User: The target is a DNA starvation/stationary phase protection protein from Bacillaceae.

Target sequence: MRGDVLVSNQLHTFLNQQVANFAVLTEKLHHFHYYVNGTSFFTLHNELREEFKYSFERVDDFSERLLMVGGKPITSLKEYLEHTTLVENQKEFKDAQSMLETVIKDYTQLVSELKTGIELADAANDPVSEDFFIGIITYFEDRIWQFKSFLGK

Starting minibinder: MRELIRELRELIRSLEAAEKGDPGARLEELMRAGERFIAALGRFRDESRSYRSEYKTMAYIIRLLASGNPRDQRIFIRVARRRAERFLKKLERQ

How does this design sit?

Advisor: All structures and binding outcomes here are computed, and none is measured. The binder lays helices 3 and 4 against a helical surface. Its Tyr60, Ile61, Phe76 and Val79 cover a greasy patch formed by target Ile118, Ile134 and Ile137. Around that patch, binder Arg78, Arg82 and Arg83 pair with target acids, Asp72 pairs with target Lys115, and Thr57 hydrogen-bonds to target Asp131.

User: What does Y60D/S67M do in helix 3?

Advisor: This candidate is a poorer predicted binder. Binder Tyr60 lies against target Ile134 and Ile137, while Ser67 has no regular partner. The mutant cannot be placed reliably, and neither mutation can be singled out, so the starting design remains the current lead.

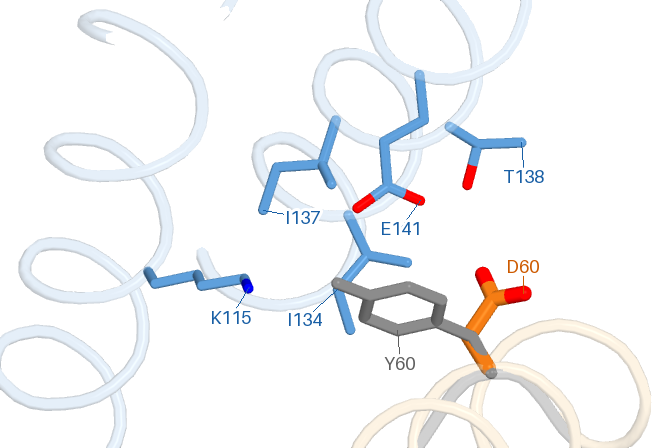
Y60D is overlaid on the earlier pose near target Ile134 and Ile137, with the old side chain gray, the new one orange and target residues blue. The close-ups each come from a single predicted structure, whose polar contacts are dashed; only those that persist from model to model count as bonds in the text.

User: And R86H, in helix 4?

Advisor: It is predicted to weaken binding and is dropped. Binder Arg86 rests against target Pro127, and with histidine the pose becomes uncertain. The shorter, mostly neutral side chain may suit this acidic neighborhood less well.

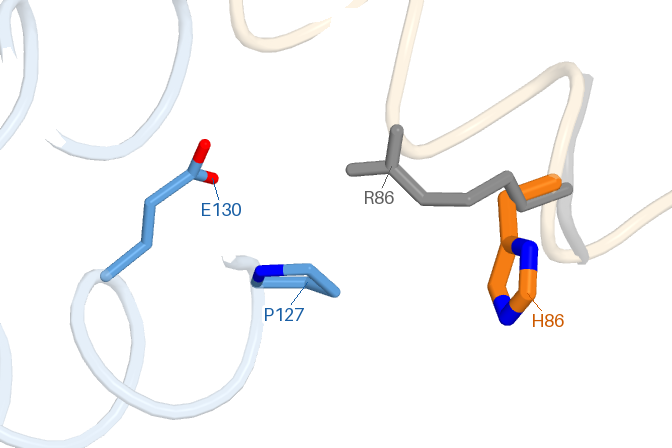
R86H is shown with target Pro127 and Glu130.

User: What about R86K?

Advisor: Predicted affinity falls sharply, so Arg86 stays. No dependable pose emerges, although lysine keeps the charge. Arginine's reach or flat tip may matter, but its contact with target Pro127 hardly explains so large a drop.

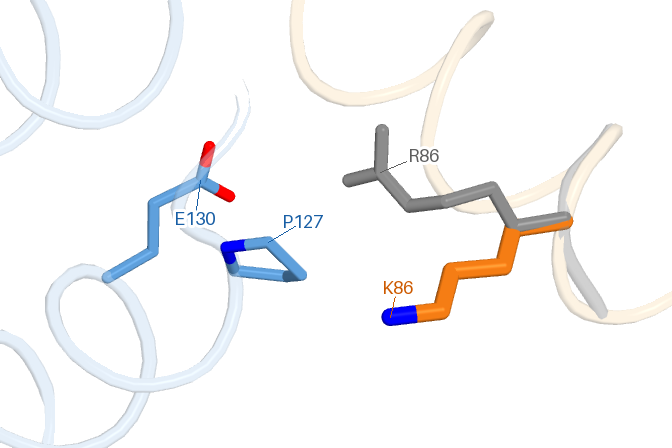
R86K is overlaid on the earlier pose beside target Pro127 and Glu130.

User: How does I75F/F76Y fare in helix 4?

Advisor: It is a predicted gain and becomes the current lead. Binder Ile75 touches target Glu119, whereas Phe75 also spreads over Lys115 and Ile118. Binder Phe76 covers those same residues, but Tyr76 only grazes target Lys115 and Ile137.

The binder shifts, its Arg63 finding target Asp142 and its Arg78 and Val79 leaving target Asp122. The broader coverage at 75 may help, though the mutations come together and neither can take the credit.

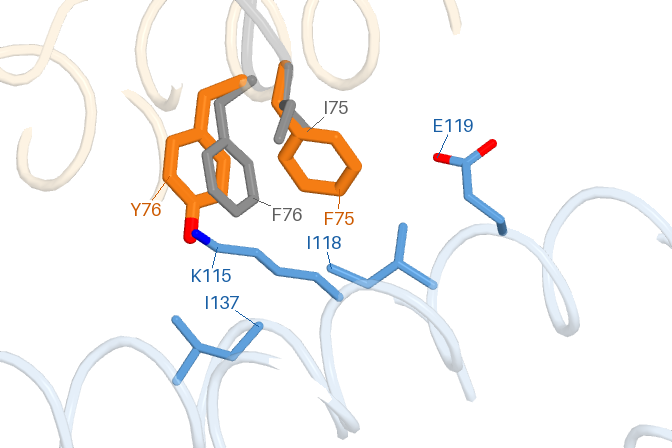
I75F/F76Y is shown near target Lys115, Ile118, Glu119 and Ile137, with the old binder overlaid on the new pose.

User: What happens with Y76V?

Advisor: It is a much poorer predicted binder, so Tyr76 is kept. The tyrosine only brushes target Lys115 and Ile137, yet valine leaves no trustworthy pose. Those light contacts don't account for it. Perhaps the ring supports neighboring side chains, or β-branched valine unsettles the helix.

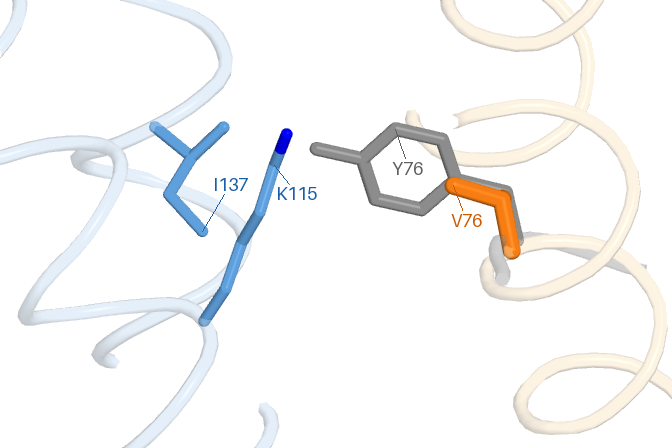
Y76V is overlaid on the earlier pose near target Lys115 and Ile137.

User: And Y60D alone, on the current lead?

Advisor: This is predicted to strengthen binding and is carried forward. Binder Tyr60 now lies across target Ile134, Gly135 and Thr138, while aspartate touches only Thr138. Lost contact is no obvious benefit, though a smaller residue might fit the shifted pose more easily. The earlier candidate containing Y60D also has S67M and a different helix 4, so context probably matters.

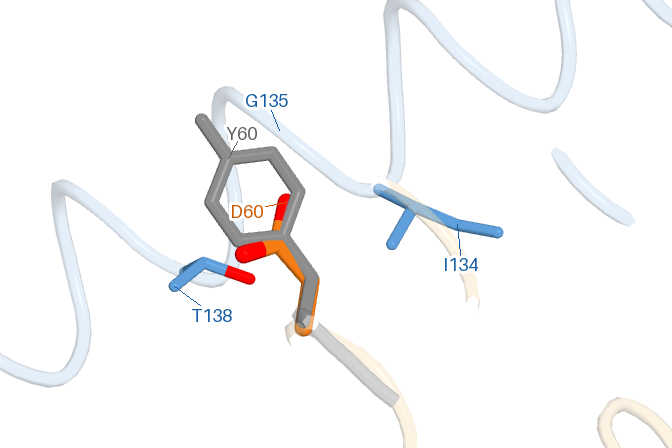
Y60D is shown with target Ile134, Gly135 and Thr138.

User: What does R82Y do in helix 4?

Advisor: It brings a large predicted loss and is discarded. Binder Arg82 forms salt bridges with target Glu119 and Asp122, and the tyrosine version has no settled position on the target. A bulky neutral ring probably cannot replace a flexible cation between these acids.

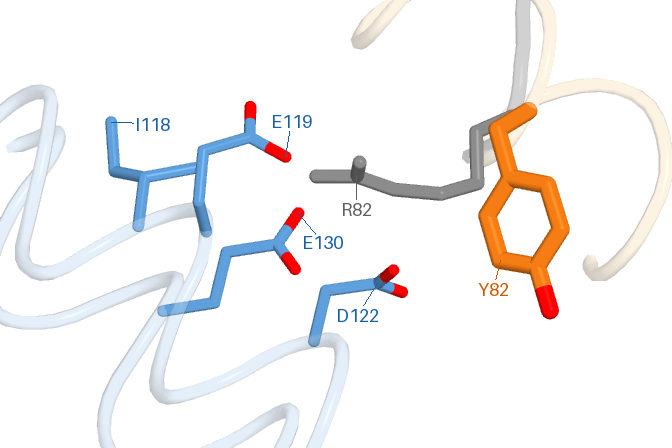
R82Y is overlaid on the earlier pose among target Ile118, Glu119, Asp122 and Glu130.

User: How about R63L/Y76M, spanning helices 3 and 4?

Advisor: The pair is predicted to diminish binding greatly, leaving the current lead unchanged. It removes binder Arg63's salt bridge to target Asp142 and the ring that meets target Lys115. The resulting pose is unreliable, and either mutation could be responsible.

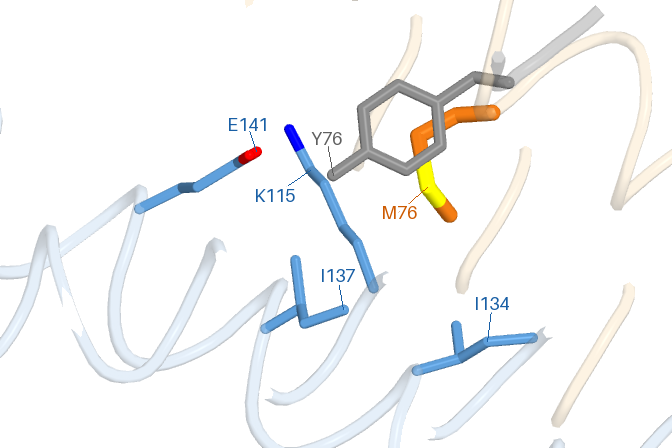
Y76M is shown with target Lys115, Ile134, Ile137 and Glu141.

User: What about S67M alone?

Advisor: Predicted affinity rises, and this candidate becomes the current lead. Binder Ser67 makes no lasting contact, but methionine reaches target Glu141. Its long, flexible chain plausibly covers the glutamate's nonpolar stem, extending the interface. Both mutations of the first candidate thus improve the prediction when added in turn after I75F/F76Y.

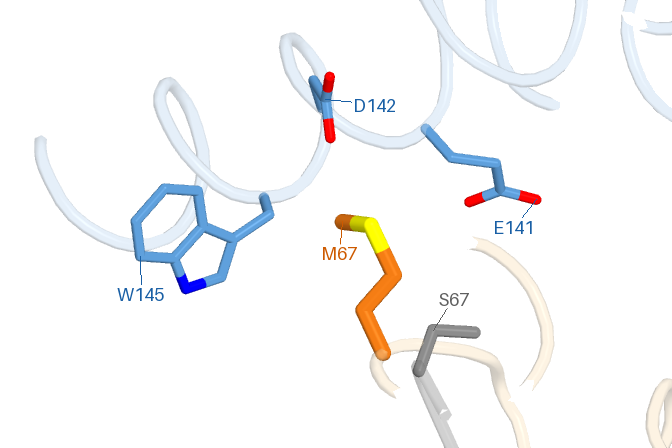
S67M is shown with target Glu141, Asp142 and Trp145.

User: And S14A, in helix 1?

Advisor: Predicted binding is essentially unchanged, and Ser14 stays. Neither serine nor alanine engages the target from this remote position.

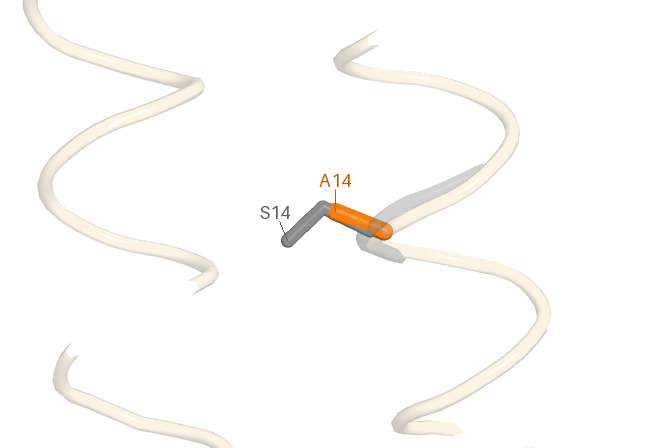
S14A is shown with no target residue close enough to draw.

User: How does L64Y fare in helix 3?

Advisor: Predicted affinity drops steeply, so leucine is retained. Binder Leu64 nestles among target Ile137, Thr138 and Glu141. Tyrosine yields no convincing placement, suggesting its rigid ring is too large for that space.

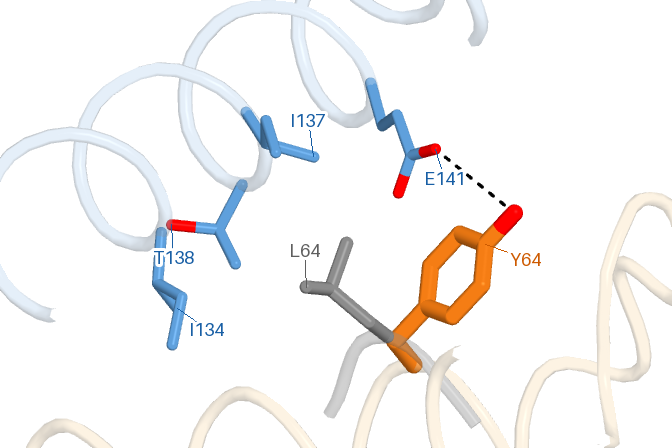
L64Y is shown with target Ile134, Ile137, Thr138 and Glu141.

User: What happens with R82A?

Advisor: It is a predicted loss and is set aside. In the current lead, binder Arg82 bridges target Glu119, Asp122 and Glu130, and alanine reaches none of them. Together with the tyrosine result, this suggests the position needs a long, positive side chain.

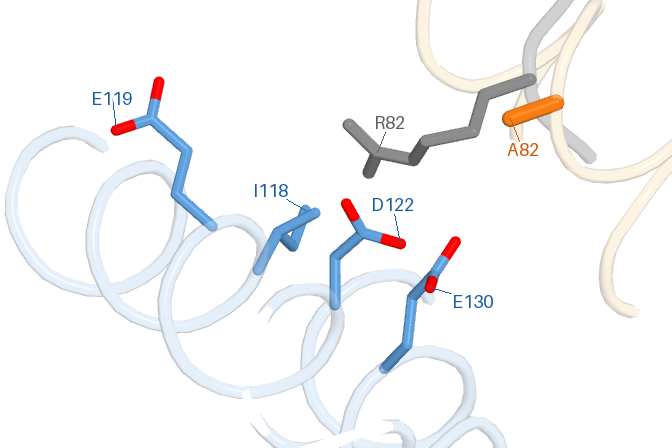
R82A is shown with target Ile118, Glu119, Asp122 and Glu130.

User: And its neighbor, R83E?

Advisor: This is a poorer predicted binder and is not kept. Binder Arg83 pairs with target Glu130 and Asp131, whereas glutamate puts a negative charge beside them. Binder Ser53 also loses its hydrogen bond to Asp131. New contacts with target Ile134 and Ile137 apparently cannot offset the repulsion.

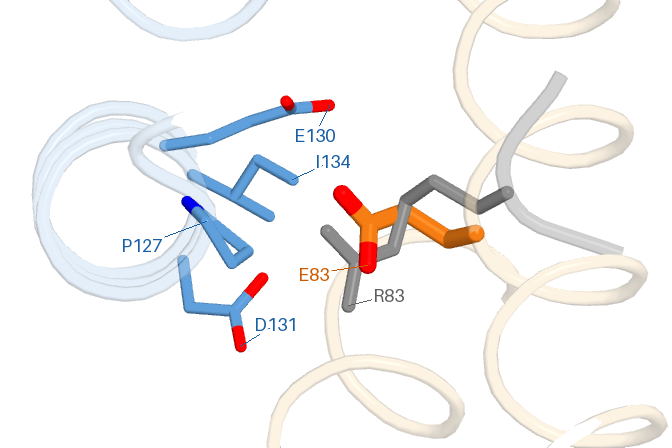
R83E is shown with target Pro127, Glu130, Asp131 and Ile134.

User: What does T57K do in helix 3?

Advisor: It is predicted to weaken binding severely, so Thr57 remains. The threonine hydrogen-bonds to target Asp131 and touches Ile134. Lysine gains a salt bridge to Asp131 but gives up Ile134, while binder Ser53, Arg83 and Arg86 lose links to target Asp131, Glu130 and Asp122, respectively. The longer chain seems to disturb the surrounding network despite its complementary charge.

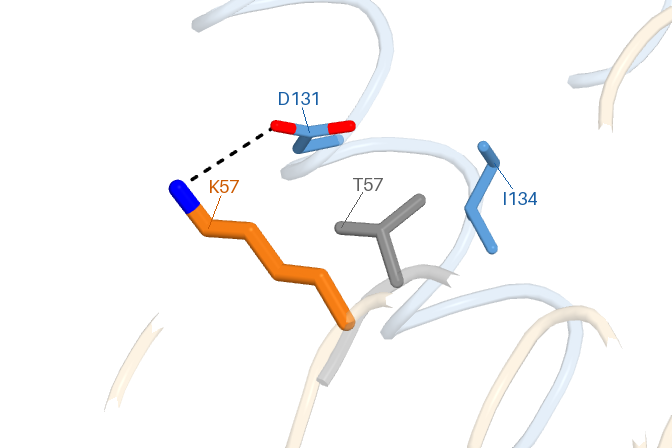
T57K is shown with target Asp131 and Ile134.

User: How about F75E?

Advisor: The result is a large predicted loss, and Phe75 stays. Its ring covers target Lys115, Ile118 and Glu119. Glutamate pairs with Lys115 but abandons Ile118 and sits near the like-charged Glu119, and binder Ser53 and Thr57 lose their hydrogen bonds to target Asp131. Nonpolar coverage appears more valuable here than an added salt bridge.

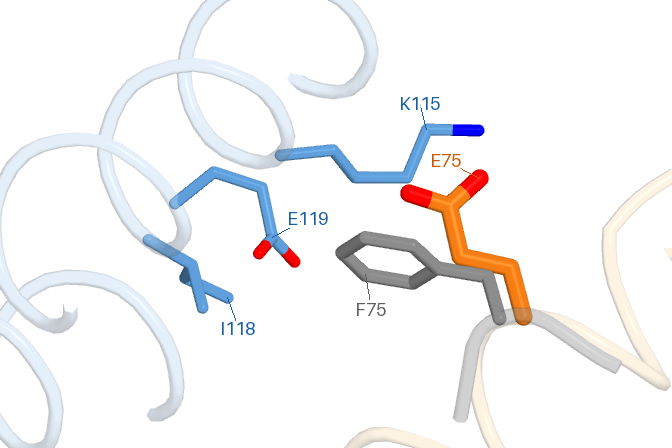
F75E is shown with target Lys115, Ile118 and Glu119.

User: And R83K?

Advisor: Predicted affinity holds about level, so the current lead keeps Arg83. Lysine preserves the salt bridges to target Glu130 and Asp131, although binder Ser53 slips from Asp131 and Thr57 from target Ile134. Positive charge seems to be the main requirement here.

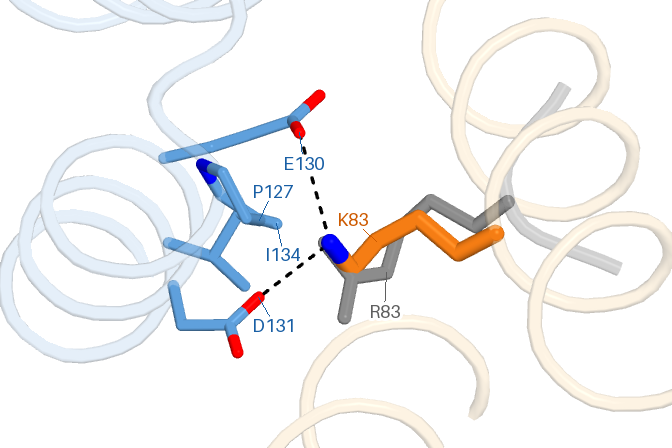
R83K is shown with target Pro127, Glu130, Asp131 and Ile134.

User: Which design comes out best, and what does this target want?

Advisor: The design carrying Y60D/S67M/I75F/F76Y is a far better predicted binder than the start, with a confidently modelled interface.

Final sequence: MRELIRELRELIRSLEAAEKGDPGARLEELMRAGERFIAALGRFRDESRSYRSEYKTMADIIRLLAMGNPRDQRFYIRVARRRAERFLKKLERQ

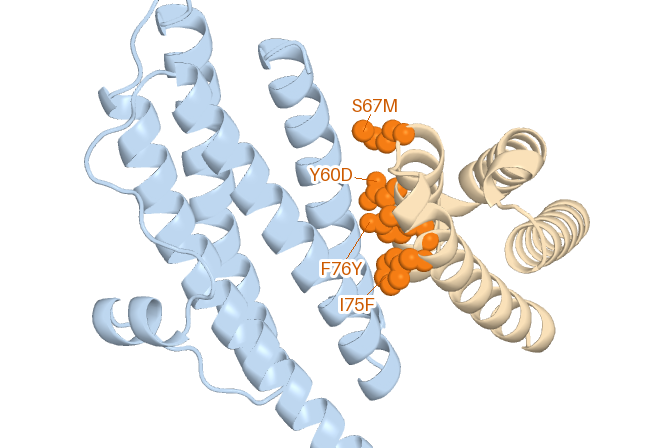
The whole final complex shows the target in pale blue, the binder in pale orange and the side chains that differ from the start as orange spheres.

The predictions favor a fitted nonpolar center. Binder Phe75 and Val79 cover target Ile118, Ile61 meets target Ile134, Leu64 sits against target Ile137, and Met67 extends to target Glu141. In this pose they also favor tyrosine over valine at binder position 76 and aspartate over tyrosine at 60.

Around that center, they favor positive side chains facing the target's acids: arginine at binder positions 82 and 86, the latter now pairing with target Asp122 and Glu130, and arginine or lysine at 83. Binder Arg63, Arg78 and Asp72 add salt bridges whose individual worth is untested, while compact Ser53 and Thr57 hydrogen-bond to target Asp131.

The changes to avoid, according to the predictions, are glutamate at binder positions 75 or 83, tyrosine at 64, loss of arginine at 82 or 86, and lysine at 57, where a new salt bridge comes at the expense of neighboring contacts.